Recognition of a Catellatospora STAS domain by a minibinder

The binder covers a surface of the Catellatospora STAS domain-containing protein where a strand runs beside a helix. Leucines and threonines lie among arginines, so nonpolar surface and positive charge sit close together.

Target sequence: MTAALRLRLYSTALGLYLTAGGRLDTASAHRLTTTIDLALRRLRPSRLVLDLRDVDHIDAAGVATLIACRRDVRARGAELRITQPSACVRATVRACGADDLLAPAPGTRPQLPPAAALRRSHRPGRHCLRPPRLGRLSLSRRPHR

Starting binder sequence: SDYEEIKRLLKKLAKTKDPKERIKIAKKILEIYERSGFEDSAGAKLNVMKSNDNILIQFDDPKGGNTFFIVDLKTGKKEVIGKPQ

A model of the two together, with the target as the first chain:
């Protein structure tokens, strides 16, 4: 119980971000689905980015939940993008045969958002948190041209 | 403290059934949040944002839960997601 699923929503110029940390498993999966459902009904994003960098545990129920969430988001006319999957997320998704969730390229043609996605955070204001666990998103800190 | 005032207002919001009062409380919470410049509070994280005619209030309880309050600014419809304790 001490490593419960932590969820946080951010509205950015790039769309609605949902960050997840901790455990995504049978006991916690309903929190993810409930939060996504709320976001889709009340905030009505065209695109929801699910950031999984801080997920440190996931089981087959968690992967099944990700599959269902993507389907539900698409059924409502929106797009779900998974980003920054942690090592355990990558390993478990692969073990479940669900690599498509992570948009693995069948060859060398990835379908990742263009680098412009890192630049779209025009002046979002400092109160709009950037994940401090910088990694790929820190490229959005590029200096102006 | 502004953090404690927001917590007291959240308790009131949780109990309030009148839609007009819900809207008033949610707007007050947003006002305090924006003036206070809360970004990183020790032990608990609070985030308040307005989007698509809703105010969303997110509170991270160190006891391992997230609570989301959302209030529709047109109707006063409130939803709460998260552990009660």
């Amino acid at each position: 119980m001490t490593a419960a699923l932590r969820l946080r929503l951010y509205s950015t110029a790039l769309g609605l971000y949902l960050t997840a940390g901790g455990r995504l498993d049978t006991a916690s999966a309903h929190r993810l689905t409930t939060t996504i459902d709320l976001a889709l009904r009340r905030l009505r994003p065209s695109r929801l980015v699910l950031d999984l960098r801080d997920v440190d545990h996931i089981d087959a129920a968690g992967v099944a939940t990700l599959i269902a969430c993507r389907r539900d988001v698409r059924a409502r006319g929106a797009e779900l993008r998974i980003t920054q999957p942690s090592a355990c997320v990558r390993a478990t998704v692969r073990a479940c045969g669900a690599d498509d969730l992570l948009a693995p390229a069948p060859g060398t043609r990835p379908q990742l958002p263009p680098a412009a996605a890192l630049r779209r955070s025009h002046r979002p204001g400092r109160h709009c948190l950037r994940p401090p666990r910088l990694g790929r998103l820190s490229l959005s800190r590029r200096p102006h041209r | 403290s502004d953090y404690e005032e927001i917590k007291r207002l959240l308790k009131k919001l949780a109990k309030t059934k009148d839609p007009k009062e819900r809207i008033k409380i949610a707007k007050k919470i947003l006002e305090i949040y924006e003036r206070s410049g809360f970004e990183d509070s020790a032990g608990a994280k609070l985030n308040v944002m307005k989007s698509n005619d809703n105010i969303l209030i997110q509170f991270d309880d160190p006891k391992g839960g997230n609570t989301f309050f959302i209030v529709d600014l047109k109707t006063g419809k409130k939803e709460v997601i998260g552990k009660p304790q």

The 85-residue binder meets this surface with a four-stranded sheet, reaching the target's strand at R6 to S11 and its helix at T34 to L43. Each candidate alters the binder and is compared with the baseline, the best design so far. All structures and binding effects are computed rather than measured, and may be mistaken.

1. S to K at position 51 is predicted to bind more tightly. The serine only grazes target S11 and L43, whereas the lysine rests against L43. Its long hydrocarbon stem probably covers the leucine better. This candidate becomes the baseline.

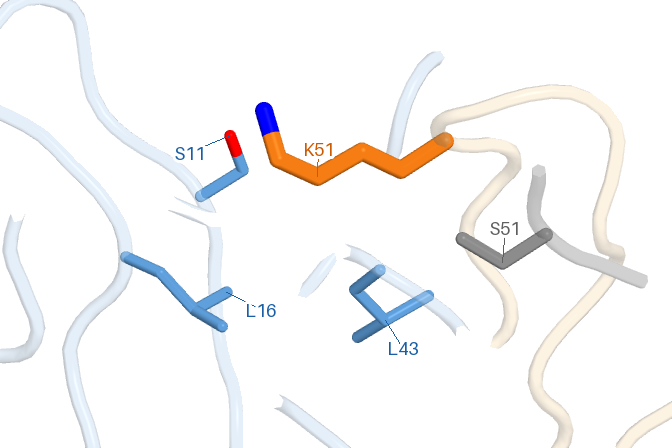
S to K at position 51, with the old side chain gray, the new one orange, and target S11, L16 and L43 blue. In every panel, a dashed line is a polar contact in that particular model; the discussion ignores those that don't recur across predictions.

2. With Q to N at position 58, the candidate is predicted to bind far more weakly. Glutamine lies against target L9 and hydrogen bonds to its backbone, while asparagine only contacts target R8. One methylene shorter, the amide apparently cannot reach the strand's backbone. Glutamine stays.

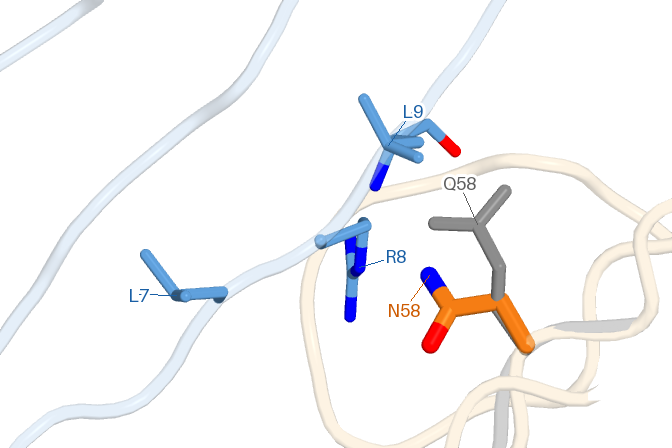
Q to N at position 58 near target L7, R8 and L9, with the old binder overlaid on the new pose.

3. I to F at position 70 is also predicted to bind far more weakly, and is dropped. Either side chain meets target L38, R42 and L43, but the binder shifts, and its N52 and N54 lose hydrogen bonding to target R42. The ring may be too bulky for this part of the helix.

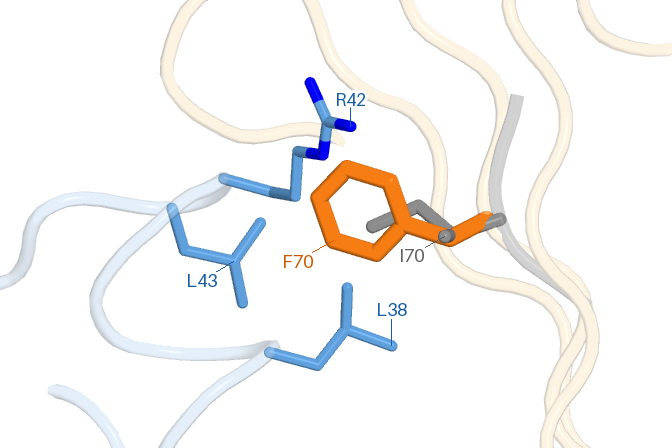
I to F at position 70 beside target L38, R42 and L43.

4. F to N at position 68 gives much weaker predicted binding. The ring spans target L7, L9 and T35, whereas asparagine hardly reaches L7. Binder N66 also loses its hold on target R6 and L7. A small polar group seems a poor partner for this nonpolar patch, and the baseline stands.

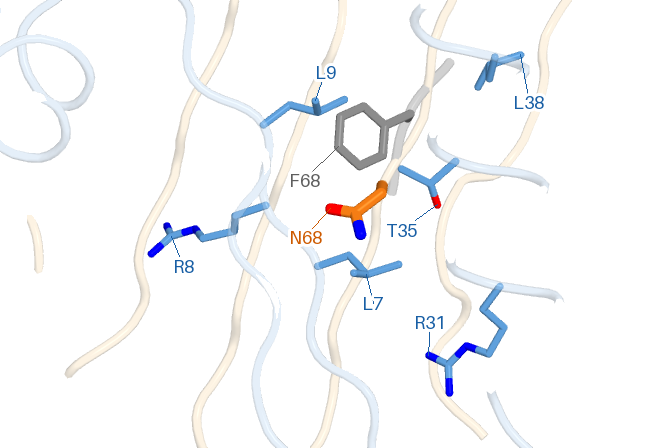
F to N at position 68 with target L7, L9, T35 and L38.

5. The candidate with M to F at position 49 is predicted to bind more tightly and becomes the baseline. Methionine contacts target Y10, and the ring extends this to L9, S11, L16 and L43, plausibly filling the space between strand and helix. Binder N47 gains a hydrogen bond to the backbone of target L9, while binder L56 eases away from that residue.

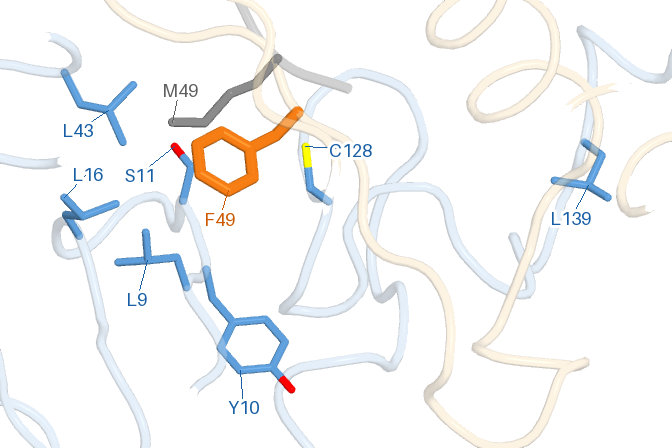
M to F at position 49 among target L9, Y10, S11, L16 and L43.

6. A to P at position 42 leaves predicted binding about the same and is not kept. Neither residue makes lasting contact with the target, so stiffening this loop appears to offer little.

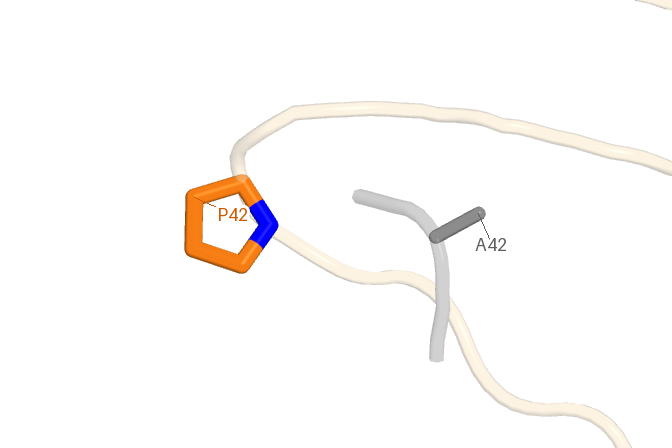
A to P at position 42, with the old binder overlaid on the new pose and no target residue nearby.

7. Together, G to D at position 37, D to Y at position 40, A to E at position 44 and N to M at position 54 are predicted to bind far more weakly. The first two only skim the target's tail, and position 44 keeps its backbone hydrogen bond to target R8. Methionine contacts target R42 and L43 but lacks the asparagine's hydrogen bonds to R42, and binder N52 loses its own bond there. These losses are a plausible cause, though no change is isolated. None is kept.

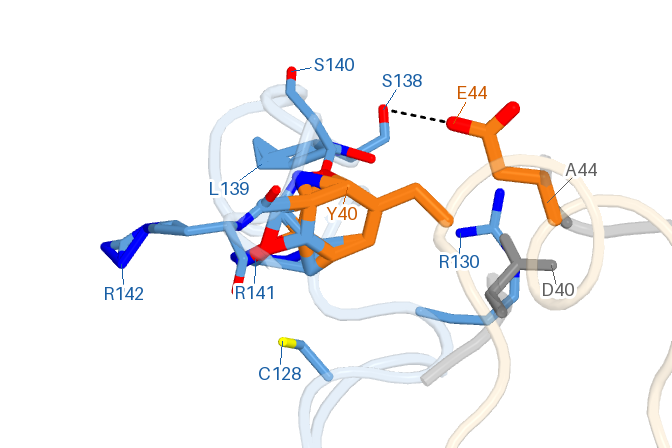
D to Y at position 40 and A to E at position 44 near target C128, R130 and L139, with the old binder overlaid on the new pose.

8. L to V at position 56 is predicted to bind more weakly. Leucine lightly touches target L9 and L43. Valine settles against L43, but binder N66, I70 and I81 lose packing on target L7, L43 and T35, respectively. The shorter side chain may gain its contact at the expense of the wider fit, and leucine remains.

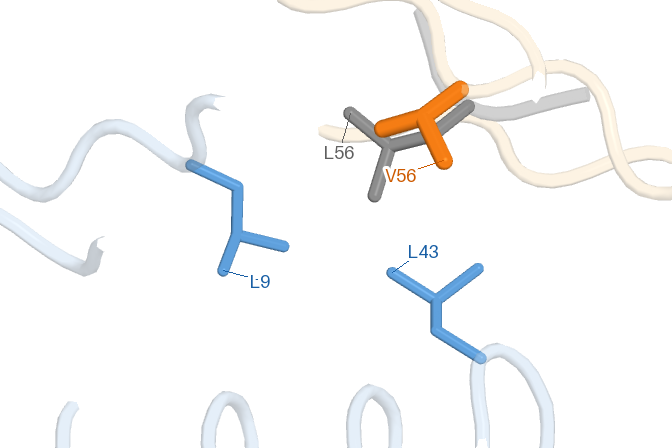
L to V at position 56 beside target L9 and L43.

9. S to G at position 41 makes little difference to predicted binding. This loop position has no persistent target contact with or without its hydroxyl group, and serine is retained.

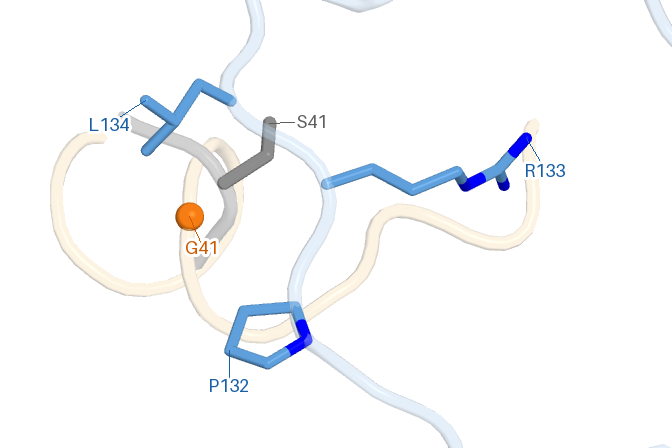
S to G at position 41 with target P132, R133 and L134.

10. A candidate combining F to L at position 38, K to F at position 45, Q to F at position 58 and N to D at position 66 is predicted to bind far more weakly, and is discarded. Position 38 stays off the interface, binder F45 meets target C128, and binder D66 forms a salt bridge with target R31 but no longer packs against target L7. Position 58 loses its hydrogen bonds to the backbone of target L7 and L9. That may outweigh the gains, but the effects cannot be separated.

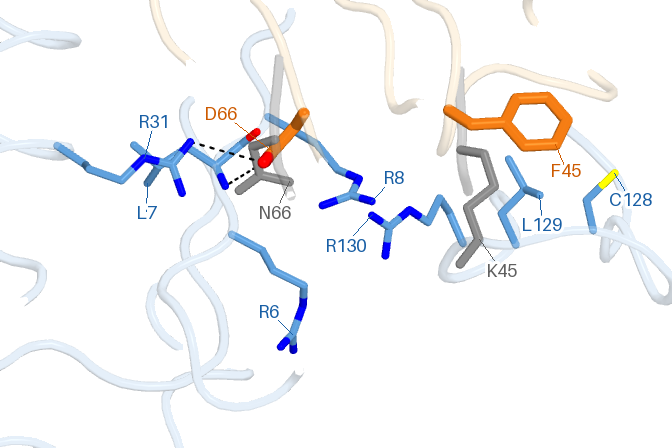
N to D at position 66 and K to F at position 45 with target L7, R8, R31 and C128.

11. With G to N at position 37, predicted binding is essentially unchanged. Glycine has no stable contact, and asparagine merely brushes target R123 and R126, probably too lightly to matter. Glycine stays.

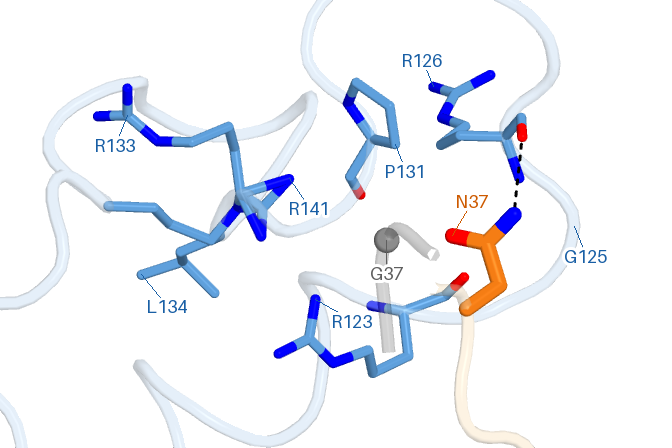
G to N at position 37 near target R123 and R126.

12. E to D at position 39 is predicted to bind about as tightly as the baseline and is not adopted. The shorter acid loses contact with target R120, suggesting that this contact with the tail contributes little.

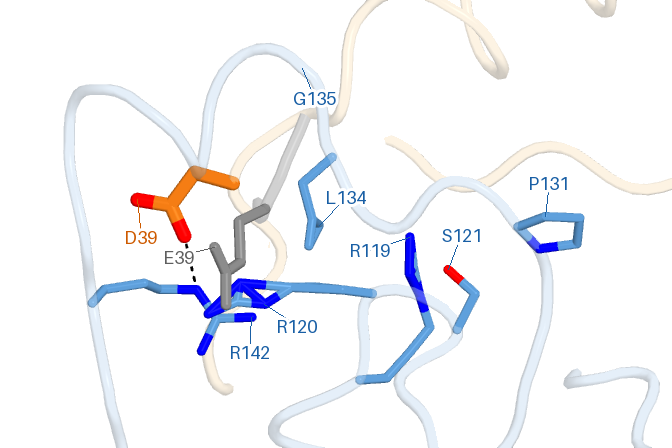
E to D at position 39 near target R119, R120 and S121.

13. Q to F at position 58, now alone, is predicted to bind more weakly. The ring preserves contact with target R8 but cannot hydrogen bond to the backbone of target L7 and L9, and binder N47 loses its bond to L9 too. New packing elsewhere apparently fails to compensate. Glutamine is kept, and seems to supply both the reach and the polarity needed.

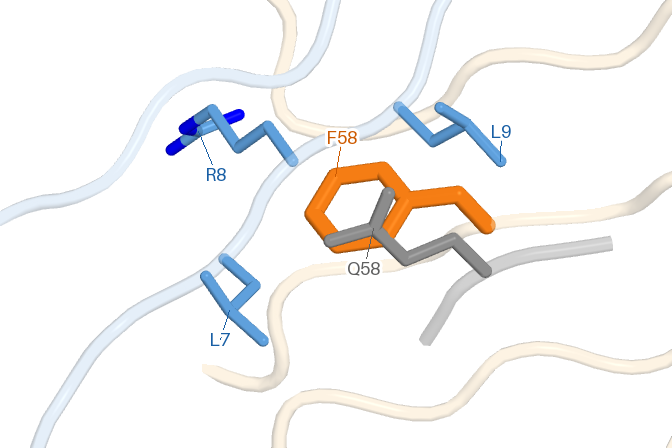
Q to F at position 58 beside target L7, R8 and L9.

14. E to D at position 34 has no appreciable effect on predicted binding. The glutamate, on the binder's second helix, has no regular partner on the target, and aspartate only skims target H122, R123 and P124. The baseline stands.

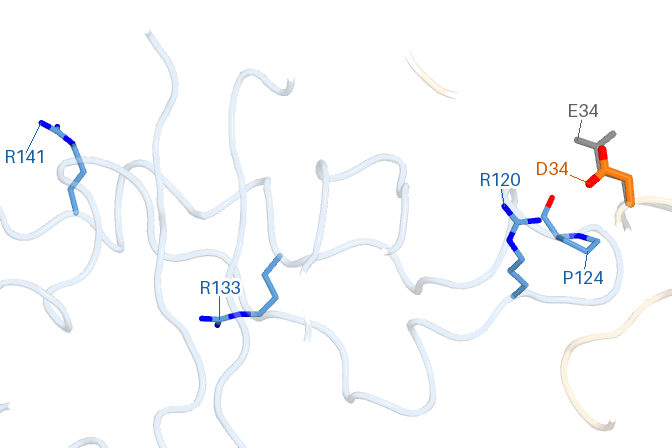
E to D at position 34 with target R120, P124, R133 and R141.

15. E to Q at position 34 likewise leaves predicted binding level and is set aside. Neither residue engages the target consistently, so the charge here seems unimportant.

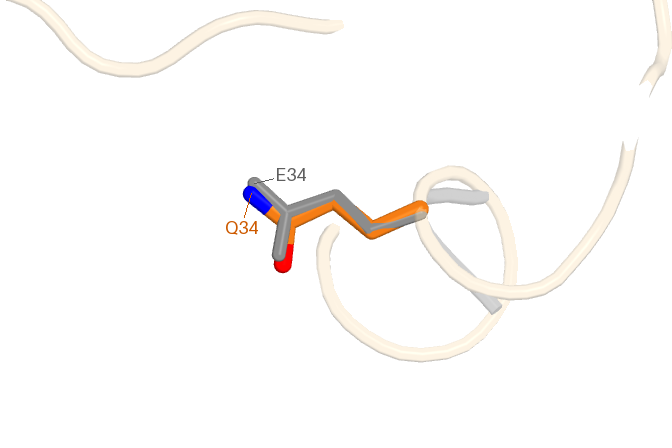
E to Q at position 34, with the old binder overlaid on the new pose and no target residue in range.

16. N to Y at position 52 is predicted to bind far more weakly. Tyrosine still lies against target L43 and R44 but loses this loop's hydrogen bond to the backbone of target R42. Binder F49 and I81 also slip off target L16 and T35, respectively. The compact amide, which is retained, probably suits the end of the helix better.

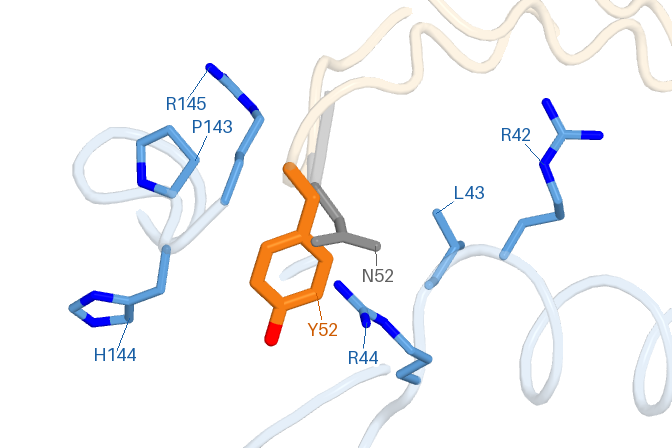
N to Y at position 52 near target R42, L43 and R44, with the old binder overlaid on the new pose.

17. Combining E to M at position 39, N to W at position 66, F to I at position 68 and D to E at position 72 gives a candidate predicted to bind more tightly. Tryptophan moves the backbone hydrogen bond from target L7 to L5 and lies against target L7 and R31, a pairing that suits a broad aromatic ring. Isoleucine makes lighter contact than phenylalanine but remains nonpolar. Position 39 leaves target R120, and position 72 still just grazes target R42. Meanwhile, the backbone of binder G82 gains a hydrogen bond to target R31, and binder K83 meets target A4 and R31. This extended interface may explain the gain, though no single change can be credited. All four enter the baseline.

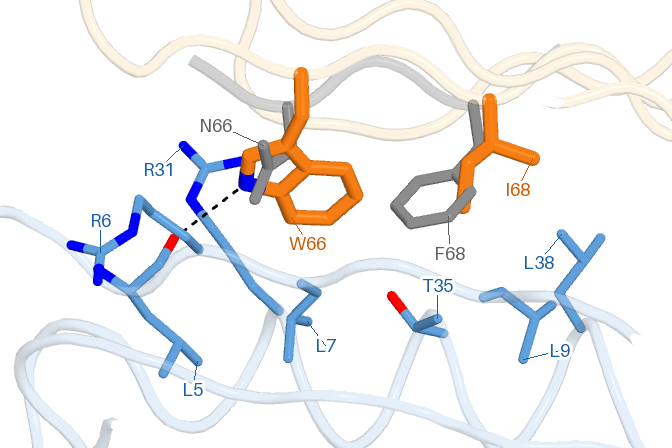
N to W at position 66 and F to I at position 68 among target L5, L7, L9, R31 and T35.

18. F to Q at position 49 is predicted to bind far more weakly and is dropped. Glutamine hydrogen bonds to the backbone of target S11 but gives up target L9, L16 and L43, while binder N47 and N52 lose their bonds to target L9 and R42. A new polar contact appears to be no substitute for covering the leucines.

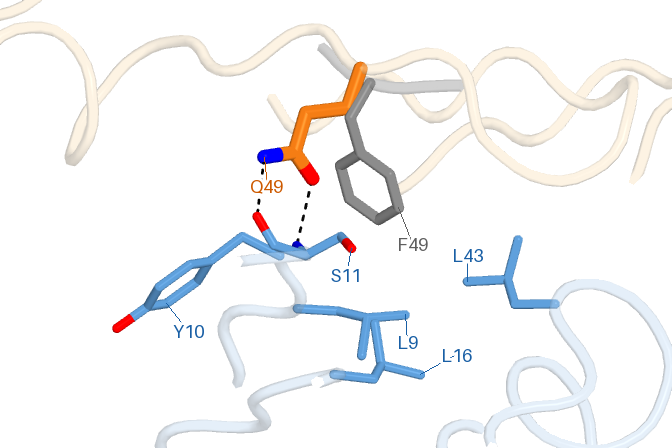
F to Q at position 49 among target L9, Y10, S11, L16 and L43.

19. With S to Y at position 41, the candidate is predicted to bind more weakly, and serine stays. Neither residue holds a target contact. Binder K83 loses its packing against target A4 and R31, but the contacts do not show how the loop change causes this.

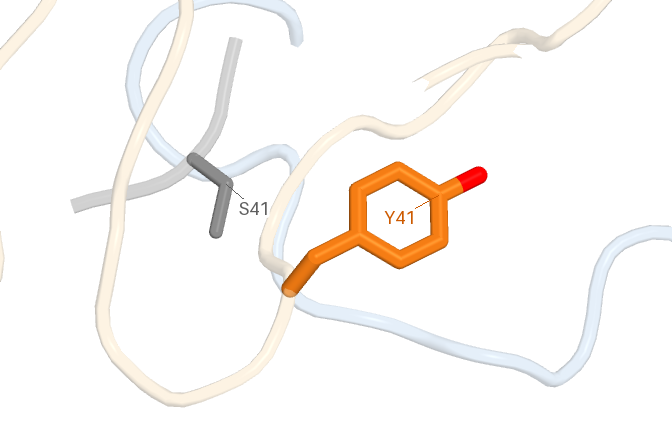
S to Y at position 41, with the old binder overlaid on the new pose and no target residue close by.

The best design is candidate 17, predicted to bind far more tightly than the start, with a confidently modelled interface. It carries the new residues M39, F49, K51, W66, I68 and E72.

Final binder sequence: SDYEEIKRLLKKLAKTKDPKERIKIAKKILEIYERSGFMDSAGAKLNVFKKNDNILIQFDDPKGGWTIFIVELKTGKKEVIGKPQ

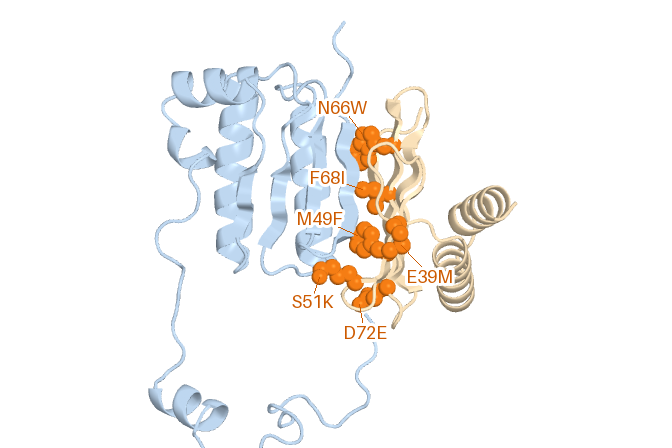
The final complex, with the target pale blue, the binder pale orange and side chains that differ from the start as orange spheres.

The predictions favor a binder sheet that covers the target's leucines: an aromatic ring at position 49, a long side chain at 51, leucine at 56, and isoleucines at 70 and 81 against the helix. They also favor amides that reach the target's backbone, with binder Q58 and N47 along the strand and N52 and N54 at target R42. Binder W66 with a nonpolar residue at 68 is favored as part of a group of changes. Binder D60 pairs with target R8, and binder E79 with target R41 and R42, although these acids, like positions 47 and 81, are never varied. The predictions argue against shortening or replacing the amide at 58, bulky rings at 41, 52 or 70, and polar residues at 49 or 68. Light contacts with the target's tail bring no predicted benefit.